# Side-chain replacements in an antibody Fv against a Streptomyces transferase

The target was a transferase from Streptomyces, or possibly one domain of it.

Target sequence: MHDQRERTGPAHAEVAEVWPRDGRIRVIGHAVGAPSGTGTLVVRLRGAEDTELRLPAEGRDTRFEAAVPLAELAAATPDGERVWDLYLAPDGHDGTLRLGRHLDDVRGKKKIFTYPAQRAAGREFEPYYTVQDNLSIACDRGGGR

Starting Fv: VH: QVQLQESGPGLVKPSETLSLTCTVSGFSDINLRIHWVRQAPGKGLEWLGVINLKGIKIYNTPFTSRLTISVDTSKNQFSLKLSSVTAADTAVYYCARMYDDALDHWGQGTLVTVSS VL: EIVLTQSPDFQSVTPKEKVTITCRASQSVVDELHWYQQKPDQSPKLLIKHATTLMSGIPSRFSGSGSGTDFTLTINSLEAEDAATYYCQQSLDYPLTFGQGTKLEIK

Modelled complex:
């Protein structure tokens, strides 16, 4: 017997709230398949695996809260349209958990959960959901003007 | 390592329903999404739709009235039905897994010919 | 829906030469543009994801560049096994769409 249920639940970080304001992007969610939400929010530049920001994730049980300061993000973002992907690295857990919104039944999340962009250091940053419903941050989407 | 395999009849009569099954093994991702893509002989790739393990689906607009995609999680099987087929539906049909926003694993494809 | 237009449709190329294939999107896809190789009677094979990220096991002669609306797949020193049809595909928004394809043949 192939029991896919016992092996189909890799850990992930379920996003509950995204607050893109006040020069930062705050994220609140829950670690799924890991014992704690406490750890590090890892923000990786797509296409440049060695470029990442590591920010504290404050946890309470599986709940986590973290913030991405846009000043730091802007300083680390190369020119052009760029994307940053968000992961949780829980303390005591081997590996990282991709942030996404997977546990509700809302269809078409990228068109329903839209967020305002913010500017920092002449760059424009916007959280968004990918077609797989994972949370990312776009920089200068659409050419940035 | 993810493996996908399509199966179904090779020949379907016009006006009938084309039925295909994609069997998926070697995955551990609760966010598994199976995409269906077809390719008419000598033509390009055409995306048909996607379904997740909860049965939530999105169809390409031209197919919304004829296409049904479903999942049987007890068997790790994804199914495609296309009703009222014509010769224009003759194609190789693929199922594919999306990972990190790209289709990184594809089945071998199965040719379906629509002919009397 | 987002339309992807590839250029050229077909190219006959001498081994060892540099080959460039372009993909233009009808609206910005940021970096959600992927490249596939398809040899005759085979399934498509993902070469490059997110415009520039080379997949494991793909030879380094393949590279991708671009963002927004204009993207390029480059083969820096063409080898005989690279004769295939190449497709770009966007995953910024549903429906997912493919370019019409570029067929490469070896002279």
């Amino acid at each position: 017997m192939h029991d896919q249920r016992e092996r189909t639940g890799p850990a992930h970080a379920e996003v509950a709230e995204v607050w893109p304001r006040d020069g930062r992007i705050r994220v609140i969610g829950h670690a799924v398949g890991a014992p704690s939400g406490t750890g590090t929010l890892v923000v990786r530049l797509r296409g440049a695996e060695d470029t990442e920001l590591r920010l504290p994730a404050e946890g309470r049980d599986t709940r986590f809260e973290a913030a991405v300061p846009l000043a730091e993000l802007a300083a680390a973002t190369p020119d052009g349209e760029r994307v940053w992907d968000l992961y949780l690295a829980p303390d005591g857990h081997d590996g990282t958990l991709r942030l996404g919104r997977h546990l509700d039944d809302v269809r078409g999340k990228k068109k329903i959960f839209t967020y305002p962009a913010q500017r920092a250091a002449g760059r424009e940053f916007e959280p968004y959901y990918t077609v797989q419903d994972n949370l990312s941050i776009a920089c200068d989407r659409g050419g940035g003007r | 390592q993810v493996q996908l395999q399509e199966s179904g009849p090779g020949l379907v009569k016009p006006s009938e329903t084309l039925s295909l099954t994609c069997t998926v093994s070697g995955f551990s991702d609760i966010n598994l999404r199976i995409h269906w893509v077809r390719q008419a002989p000598g033509k390009g790739l055409e995306w048909l739709g996607v379904i997740n393990l909860k049965g939530i689906k999105i169809y390409n607009t031209p197919f919304t009235s004829r296409l049904t995609i479903s999942v049987d999680t007890s068997k790790n099987q994804f199914s495609l039905k296309l009703s009222s087929v014509t010769a224009a539906d003759t194609a190789v049909y693929y199922c594919a897994r999306m990972y990190d926003d790209a289709l990184d694993h594809w089945g071998q494809g199965t040719l379906v010919t629509v002919s009397s | 829906e987002i339309v992807l237009t590839q250029s050229p449709d077909f190219q006959s190329v001498t081994p060892k030469e540099k080959v460039t294939i372009t993909c233009r999107a009808s609206q910005s896809v940021v970096d959600e543009l992927h490249w596939y190789q398809q040899k005759p009677d085979q399934s498509p094979k993902l070469l490059i994801k997110h415009a520039t990220t080379l997949m494991s096991g793909i030879p380094s002669r393949f590279s991708g560049s671009g963002s927004g609306t204009d993207f390029t797949l480059t083969i820096n020193s063409l080898e005989a096994e690279d004769a295939a049809t190449y497709y770009c595909q966007q995953s910024l928004d549903y429906p997912l769409t493919f370019g019409q394809g570029t067929k490469l043949e070896i002279k």

The site combined strands and loops. The heavy chain met the stretches around H102 to R107 and T130 to D133, the light chain lay near E81, V83 and R141, and both reached R46. Binder residues carry H: (heavy) or L: (light), so a bare name such as H102 or L103 belongs to the target. Numbering runs sequentially along each chain, with no antibody scheme.

Every structure and binding verdict here came from prediction, and none from measurement. Each variant was built on, and compared with, the best design so far, called the template.

## H:R33W

In CDR-H1, H:R33 formed a salt bridge with D133 and a hydrogen bond to the backbone of Q132. With tryptophan in its place, predicted affinity rose relative to the starting Fv.

The indole rested against Q132 and D133. Elsewhere, L:V30 reached E81, while H:N31 and H:K54 lost their hydrogen bonds to H102 and the L103 backbone. Broad packing by the ring may have outweighed the polar contacts given up. This variant became the template.

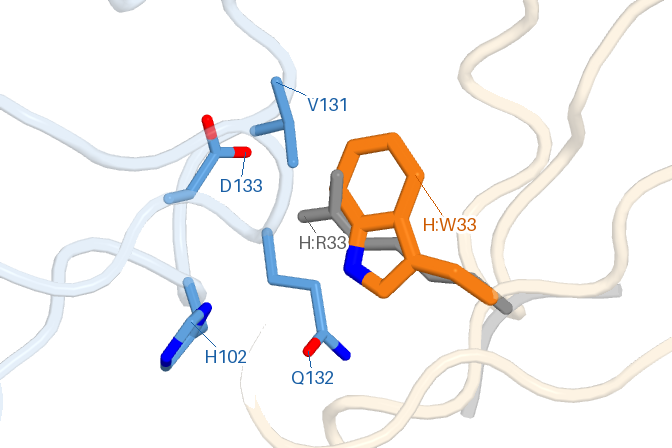
H:R33W beside H102, V131, Q132 and D133, with the old side chain in gray, the new one in orange and target residues in blue. Dashes in these pictures mark polar contacts in a single prediction; the text follows the consensus of the predictions, so the two can differ.

## H:K54Y

Tyrosine replaced H:K54, a CDR-H2 residue that lay against D104. Of the two designs, the template was the better predicted binder, so the lysine stayed.

The tyrosine contacted H102 and L103 instead. H:N31 regained its hydrogen bond to H102 and L:D93 paired with K111, but light-chain packing against E81, V83 and K110 was lost. Accommodating the bulky ring may have unsettled the other side of the interface.

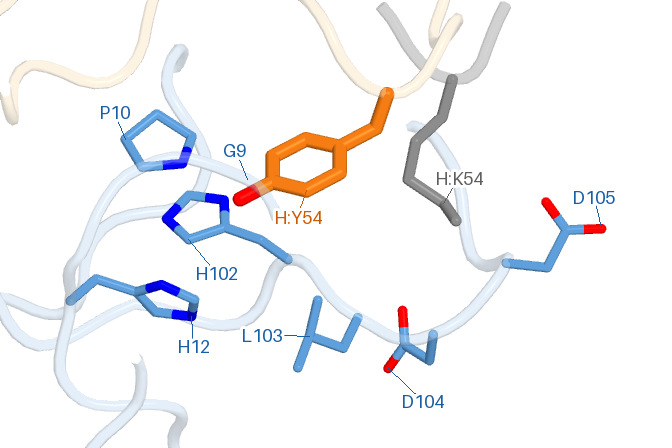
H:K54Y with target residues P10, H12 and H102 to D105.

## H:I56S

Also in CDR-H2, H:I56 leaned on D105 and R107 before being replaced by serine. Think of this as a neutral replacement for predicted binding.

The serine made no lasting contact with the target, which suggests that the isoleucine's packing against these charged residues was worth little. The template was unchanged.

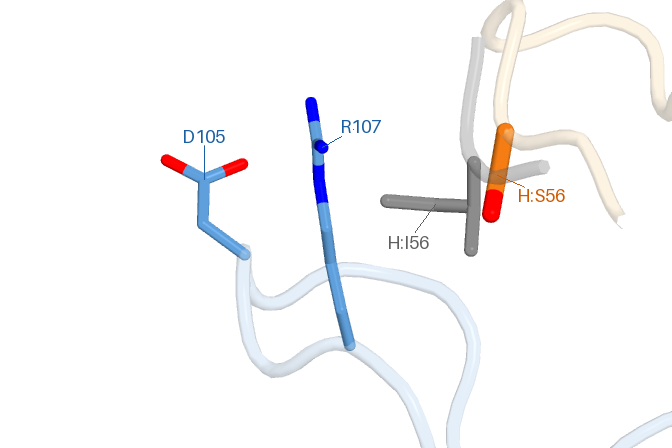
H:I56S near target residues D105 and R107.

## L:E32S with L:Y94W

This variant put serine at L:E32, which in CDR-L1 formed a salt bridge with R46 and a hydrogen bond to Y128. It also put tryptophan at L:Y94, which in CDR-L3 lay against V131 and hydrogen-bonded to its backbone. Predicted affinity held at about the template's level.

The serine only grazed R46, and the tryptophan kept the V131 packing without the hydrogen bond. H:N31 and H:D101 added contacts with Q132. Either the lost bonds were dispensable or gains offset them, and the pair cannot tell us which. Neither replacement was kept.

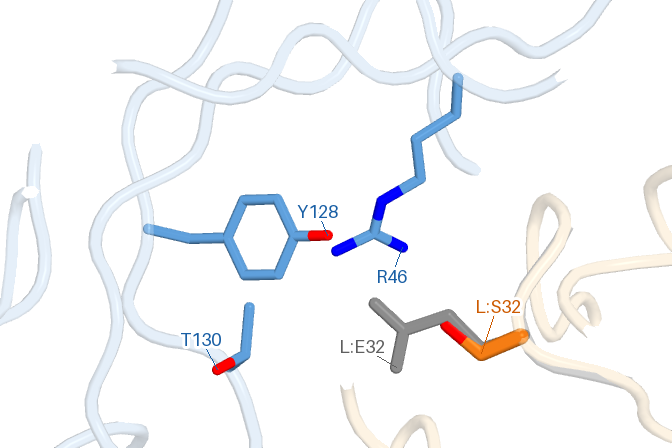
L:E32S with target residues R46, Y128 and T130.

## L:E32W with L:Y94F

Here the glutamate facing R46 and Y128 became tryptophan, and the tyrosine on V131 became phenylalanine. Between template and variant, the template was by far the better predicted binder, and it was retained.

The variant could not be placed reliably, so its contacts are unknown. The preceding pair had also removed the carboxylate and the tyrosine hydroxyl at no net cost, making crowding by L:W32 a plausible explanation. Neither replacement was tested alone, however.

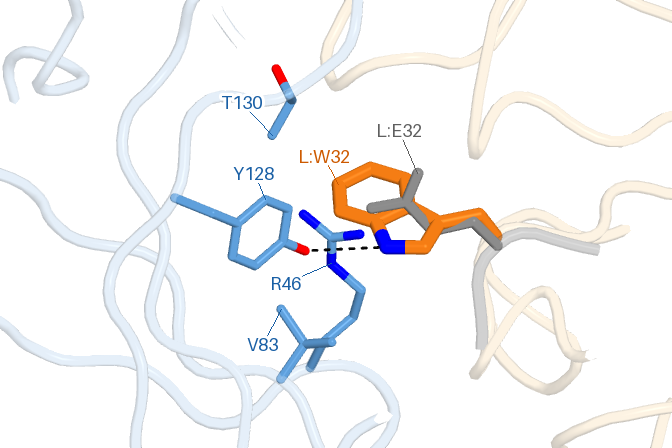
L:E32W with target residues R46, V83, Y128 and T130.

## H:D101Y

Tyrosine replaced H:D101 in CDR-H3. The aspartate formed a salt bridge with R46, packed against and hydrogen-bonded to T130, and bonded to Q132 through its own backbone. This amounted to a large downgrade in predicted binding, and it was dropped.

No dependable bound arrangement emerged. A short acid probably suited the space between R46 and T130, whereas tyrosine both removed the charge and demanded much more room.

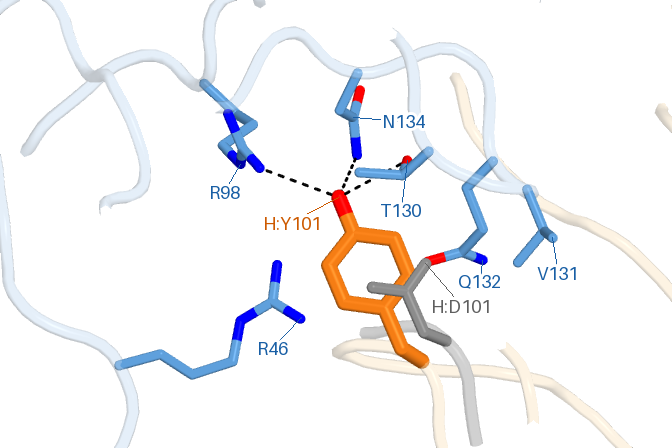
H:D101Y among target residues including R46, T130, V131 and Q132.

## H:K57T

H:K57 in CDR-H2 only brushed R107. After its replacement by threonine, computed affinity increased over the template.

The threonine likewise made only marginal contact with R107, and the gain elsewhere was H:I30 settling against H12. Removing a positive charge near an arginine may have helped, but the local contacts do not explain the result. H:K57T joined H:R33W in the template.

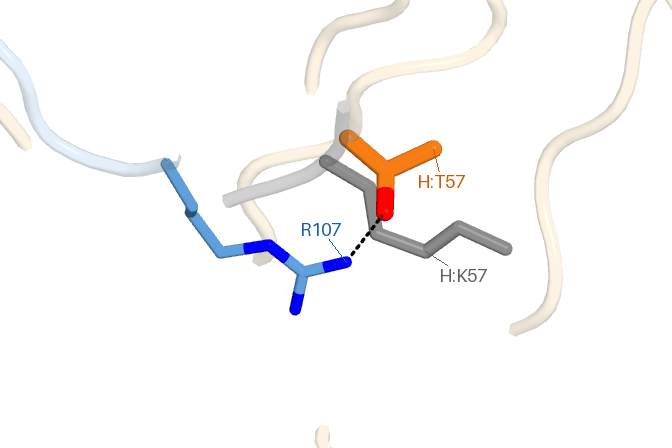
H:K57T next to target residue R107.

## L:S91T

Threonine replaced L:S91, a CDR-L3 residue in glancing contact with V131. Of the template and this variant, neither was clearly the better predicted binder.

The threonine remained at the fringe of V131, so its extra methyl group apparently found nothing useful to pack against. The serine stayed.

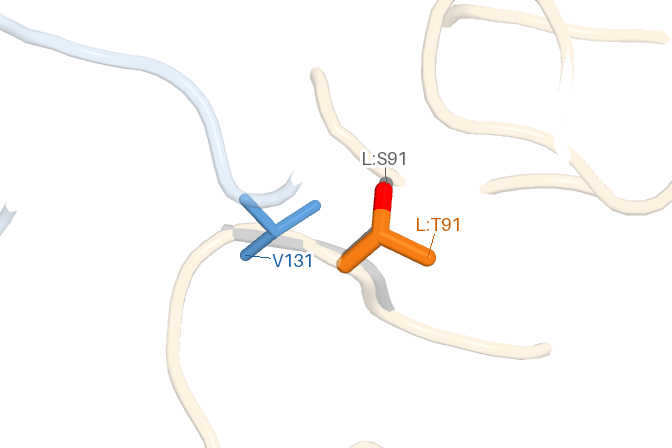
L:S91T next to target residue V131.

## H:I30F with H:W33G

In CDR-H1, H:I30, which contacted P10 and H12, became phenylalanine, while H:W33, which covered Q132 and D133, became glycine. The pair counted as a downgrade to modelled binding and was not carried forward.

The Fv shifted on the target. The phenylalanine hardly reached P10, the glycine held no consistent contact, and H:N31 lost a hydrogen bond to N134. Removing the indole could have left the loop unsupported, or the phenylalanine could have fitted poorly. Their effects were not separated.

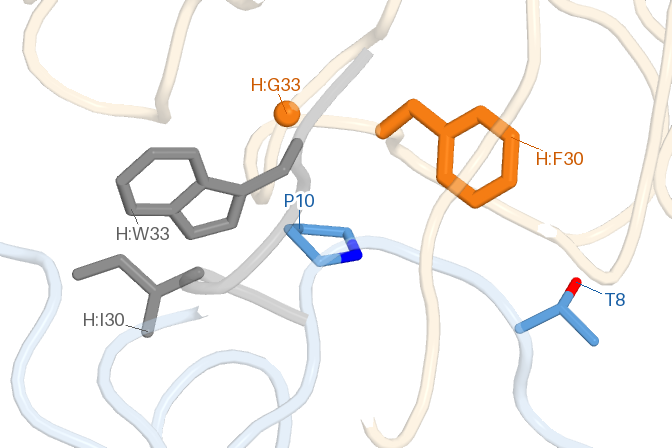
H:I30F and H:W33G with target residues T8 and P10, the old binder overlaid on the new pose.

## L:H50E

L:H50 in CDR-L2 lay against R46 and hydrogen-bonded to it. With glutamate there, predicted affinity fell far below that of the template, which kept its histidine.

There was no trustworthy pose to inspect. An acid beside an arginine sounds attractive, but R46 already had H:D101, L:D31 and L:E32 as partners. Another carboxylate may have added repulsion within that cluster while sacrificing the histidine's packing.

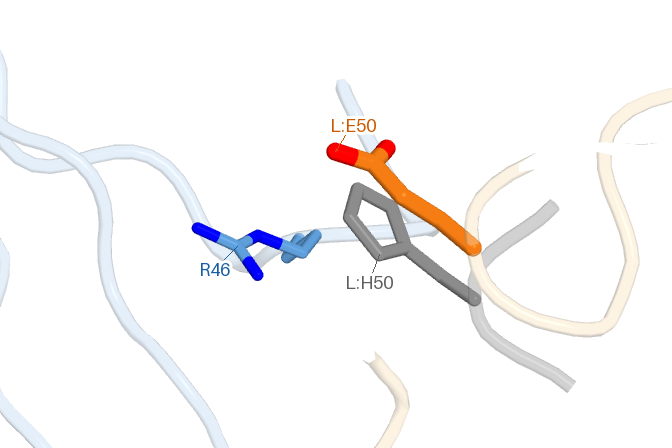
L:H50E with target residue R46.

## L:V30I

Isoleucine replaced L:V30, which sat in CDR-L1 against E81, V83 and R141. Of the two designs, the variant was the better predicted binder.

The isoleucine kept those neighbours and also reached Y128. L:S67 gained contact with E81, although H:I30 left H12 and H:N31 lost its bond to N134. The extra carbon probably filled the patch beside V83 more completely. L:V30I entered the template.

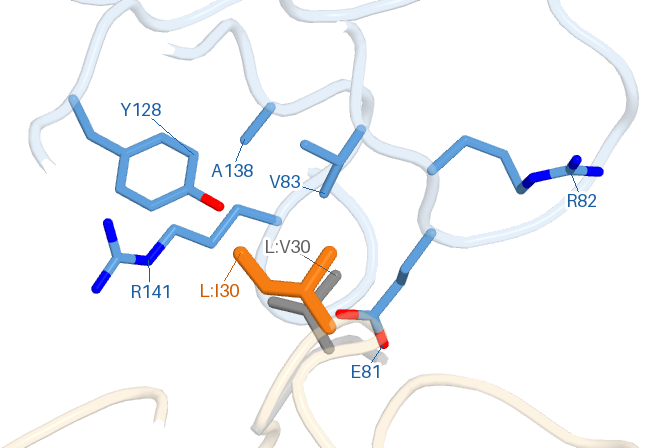
L:V30I among target residues E81, R82, V83, Y128, A138 and R141.

## H:W33R with L:D31I

This variant returned H:W33, on Q132 and D133, to arginine. It also put isoleucine at L:D31 in CDR-L1, where the aspartate formed a salt bridge with R46 and touched V83. Think of the pair as an upgrade to predicted binding. Both replacements were carried forward.

The arginine recovered its D133 salt bridge and its bond to the Q132 backbone, and also hydrogen-bonded to H102. L:I31 packed against R46 and V83. H:I30 and H:N31 gained contacts, while L:E32 and L:H50 lost their hydrogen bonds to Y128 and R46.

Isoleucine may have suited V83 and the aliphatic stem of R46 while thinning the acidic cluster. Tryptophan had earlier outranked arginine, which hints at a contribution from L:D31I, but the background had changed and that replacement was never isolated.

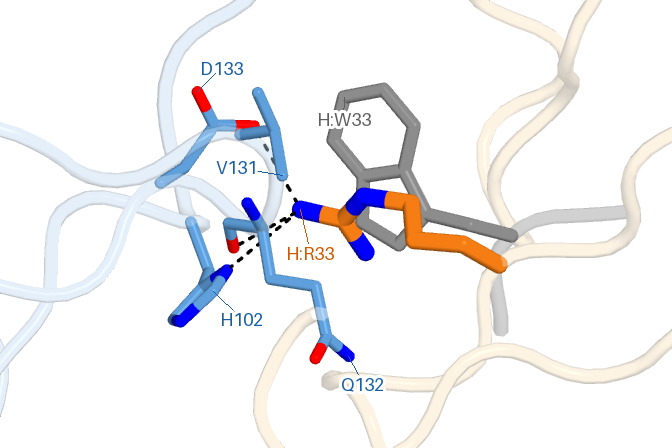
H:W33R beside target residues H102, V131, Q132 and D133.

## H:K54S

In this template, H:K54 hydrogen-bonded to the backbones of L103 and D104 and formed a salt bridge with D105. When serine replaced it, predicted affinity was essentially maintained.

The serine did not engage the target consistently, while H:D29 picked up P10 and L:S67 picked up E81. The lysine's bonds may have done little more than repay the cost of shedding water. That would also fit bulk, more than lost charge, having been the trouble with H:K54Y. The template kept its lysine.

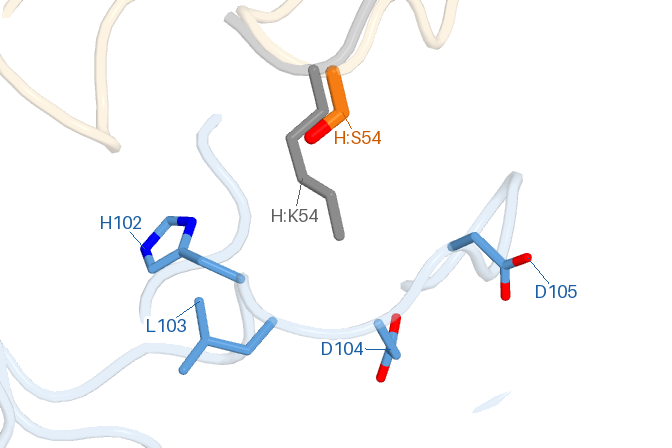
H:K54S along target residues H102 to D105.

## L:I30N

Asparagine replaced L:I30, which by now nestled against E81, R82, V83 and R141. The better predicted binder of the two was the template, so the isoleucine stayed.

The asparagine retained only E81. L:D93 lost a salt bridge with R141 and H:K54 its bond to the L103 backbone, although H:D101 gained a hydrogen bond to T130. With isoleucine ahead of both valine and asparagine, this position seemed to reward nonpolar surface.

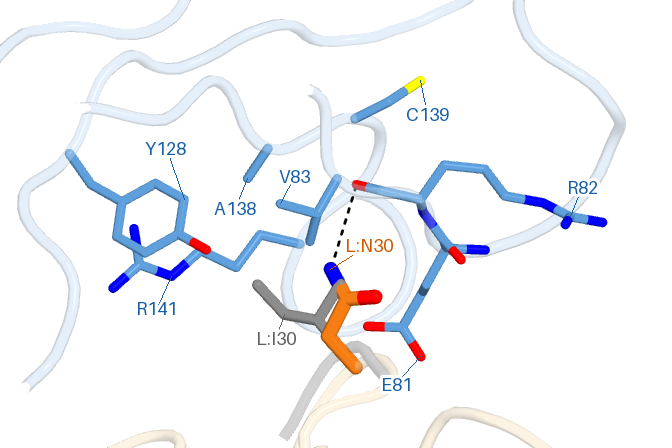
L:I30N among target residues including E81, R82, V83 and R141.

## The best design and what the target favored

The best design came from the H:W33R with L:D31I variant. It differed from the start by H:K57T, L:V30I and L:D31I, and was predicted to bind far better, with a confidently modelled interface.

Final Fv: VH: QVQLQESGPGLVKPSETLSLTCTVSGFSDINLRIHWVRQAPGKGLEWLGVINLKGITIYNTPFTSRLTISVDTSKNQFSLKLSSVTAADTAVYYCARMYDDALDHWGQGTLVTVSS VL: EIVLTQSPDFQSVTPKEKVTITCRASQSVIIELHWYQQKPDQSPKLLIKHATTLMSGIPSRFSGSGSGTDFTLTINSLEAEDAATYYCQQSLDYPLTFGQGTKLEIK

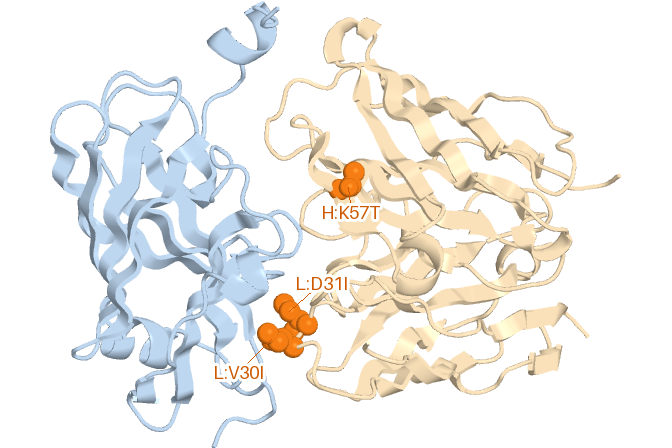
The final complex, with the target in pale blue, the binder in pale orange and side chains that differ from the start as orange spheres.

The predictions favored an interface built around R46 and T130 to D133. That meant a short acid at H:D101 and histidine at L:H50 for R46, with H:M98 and an aromatic residue at L:Y94 against V131. Q132 and D133 accepted either arginine or tryptophan at H:R33.

Beside V83, the preference was for branched hydrophobic side chains: L:I30 and, less certainly, L:I31. Near R107, threonine was favored over lysine at H:T57, while H:K54 and H:I56 each tolerated serine.

The predictions argued against tyrosine at H:D101 or H:K54, another acid at L:H50, and asparagine at L:I30. They also disfavored L:E32W with L:Y94F and H:I30F with H:W33G, though those warnings apply only to the pairs as tested.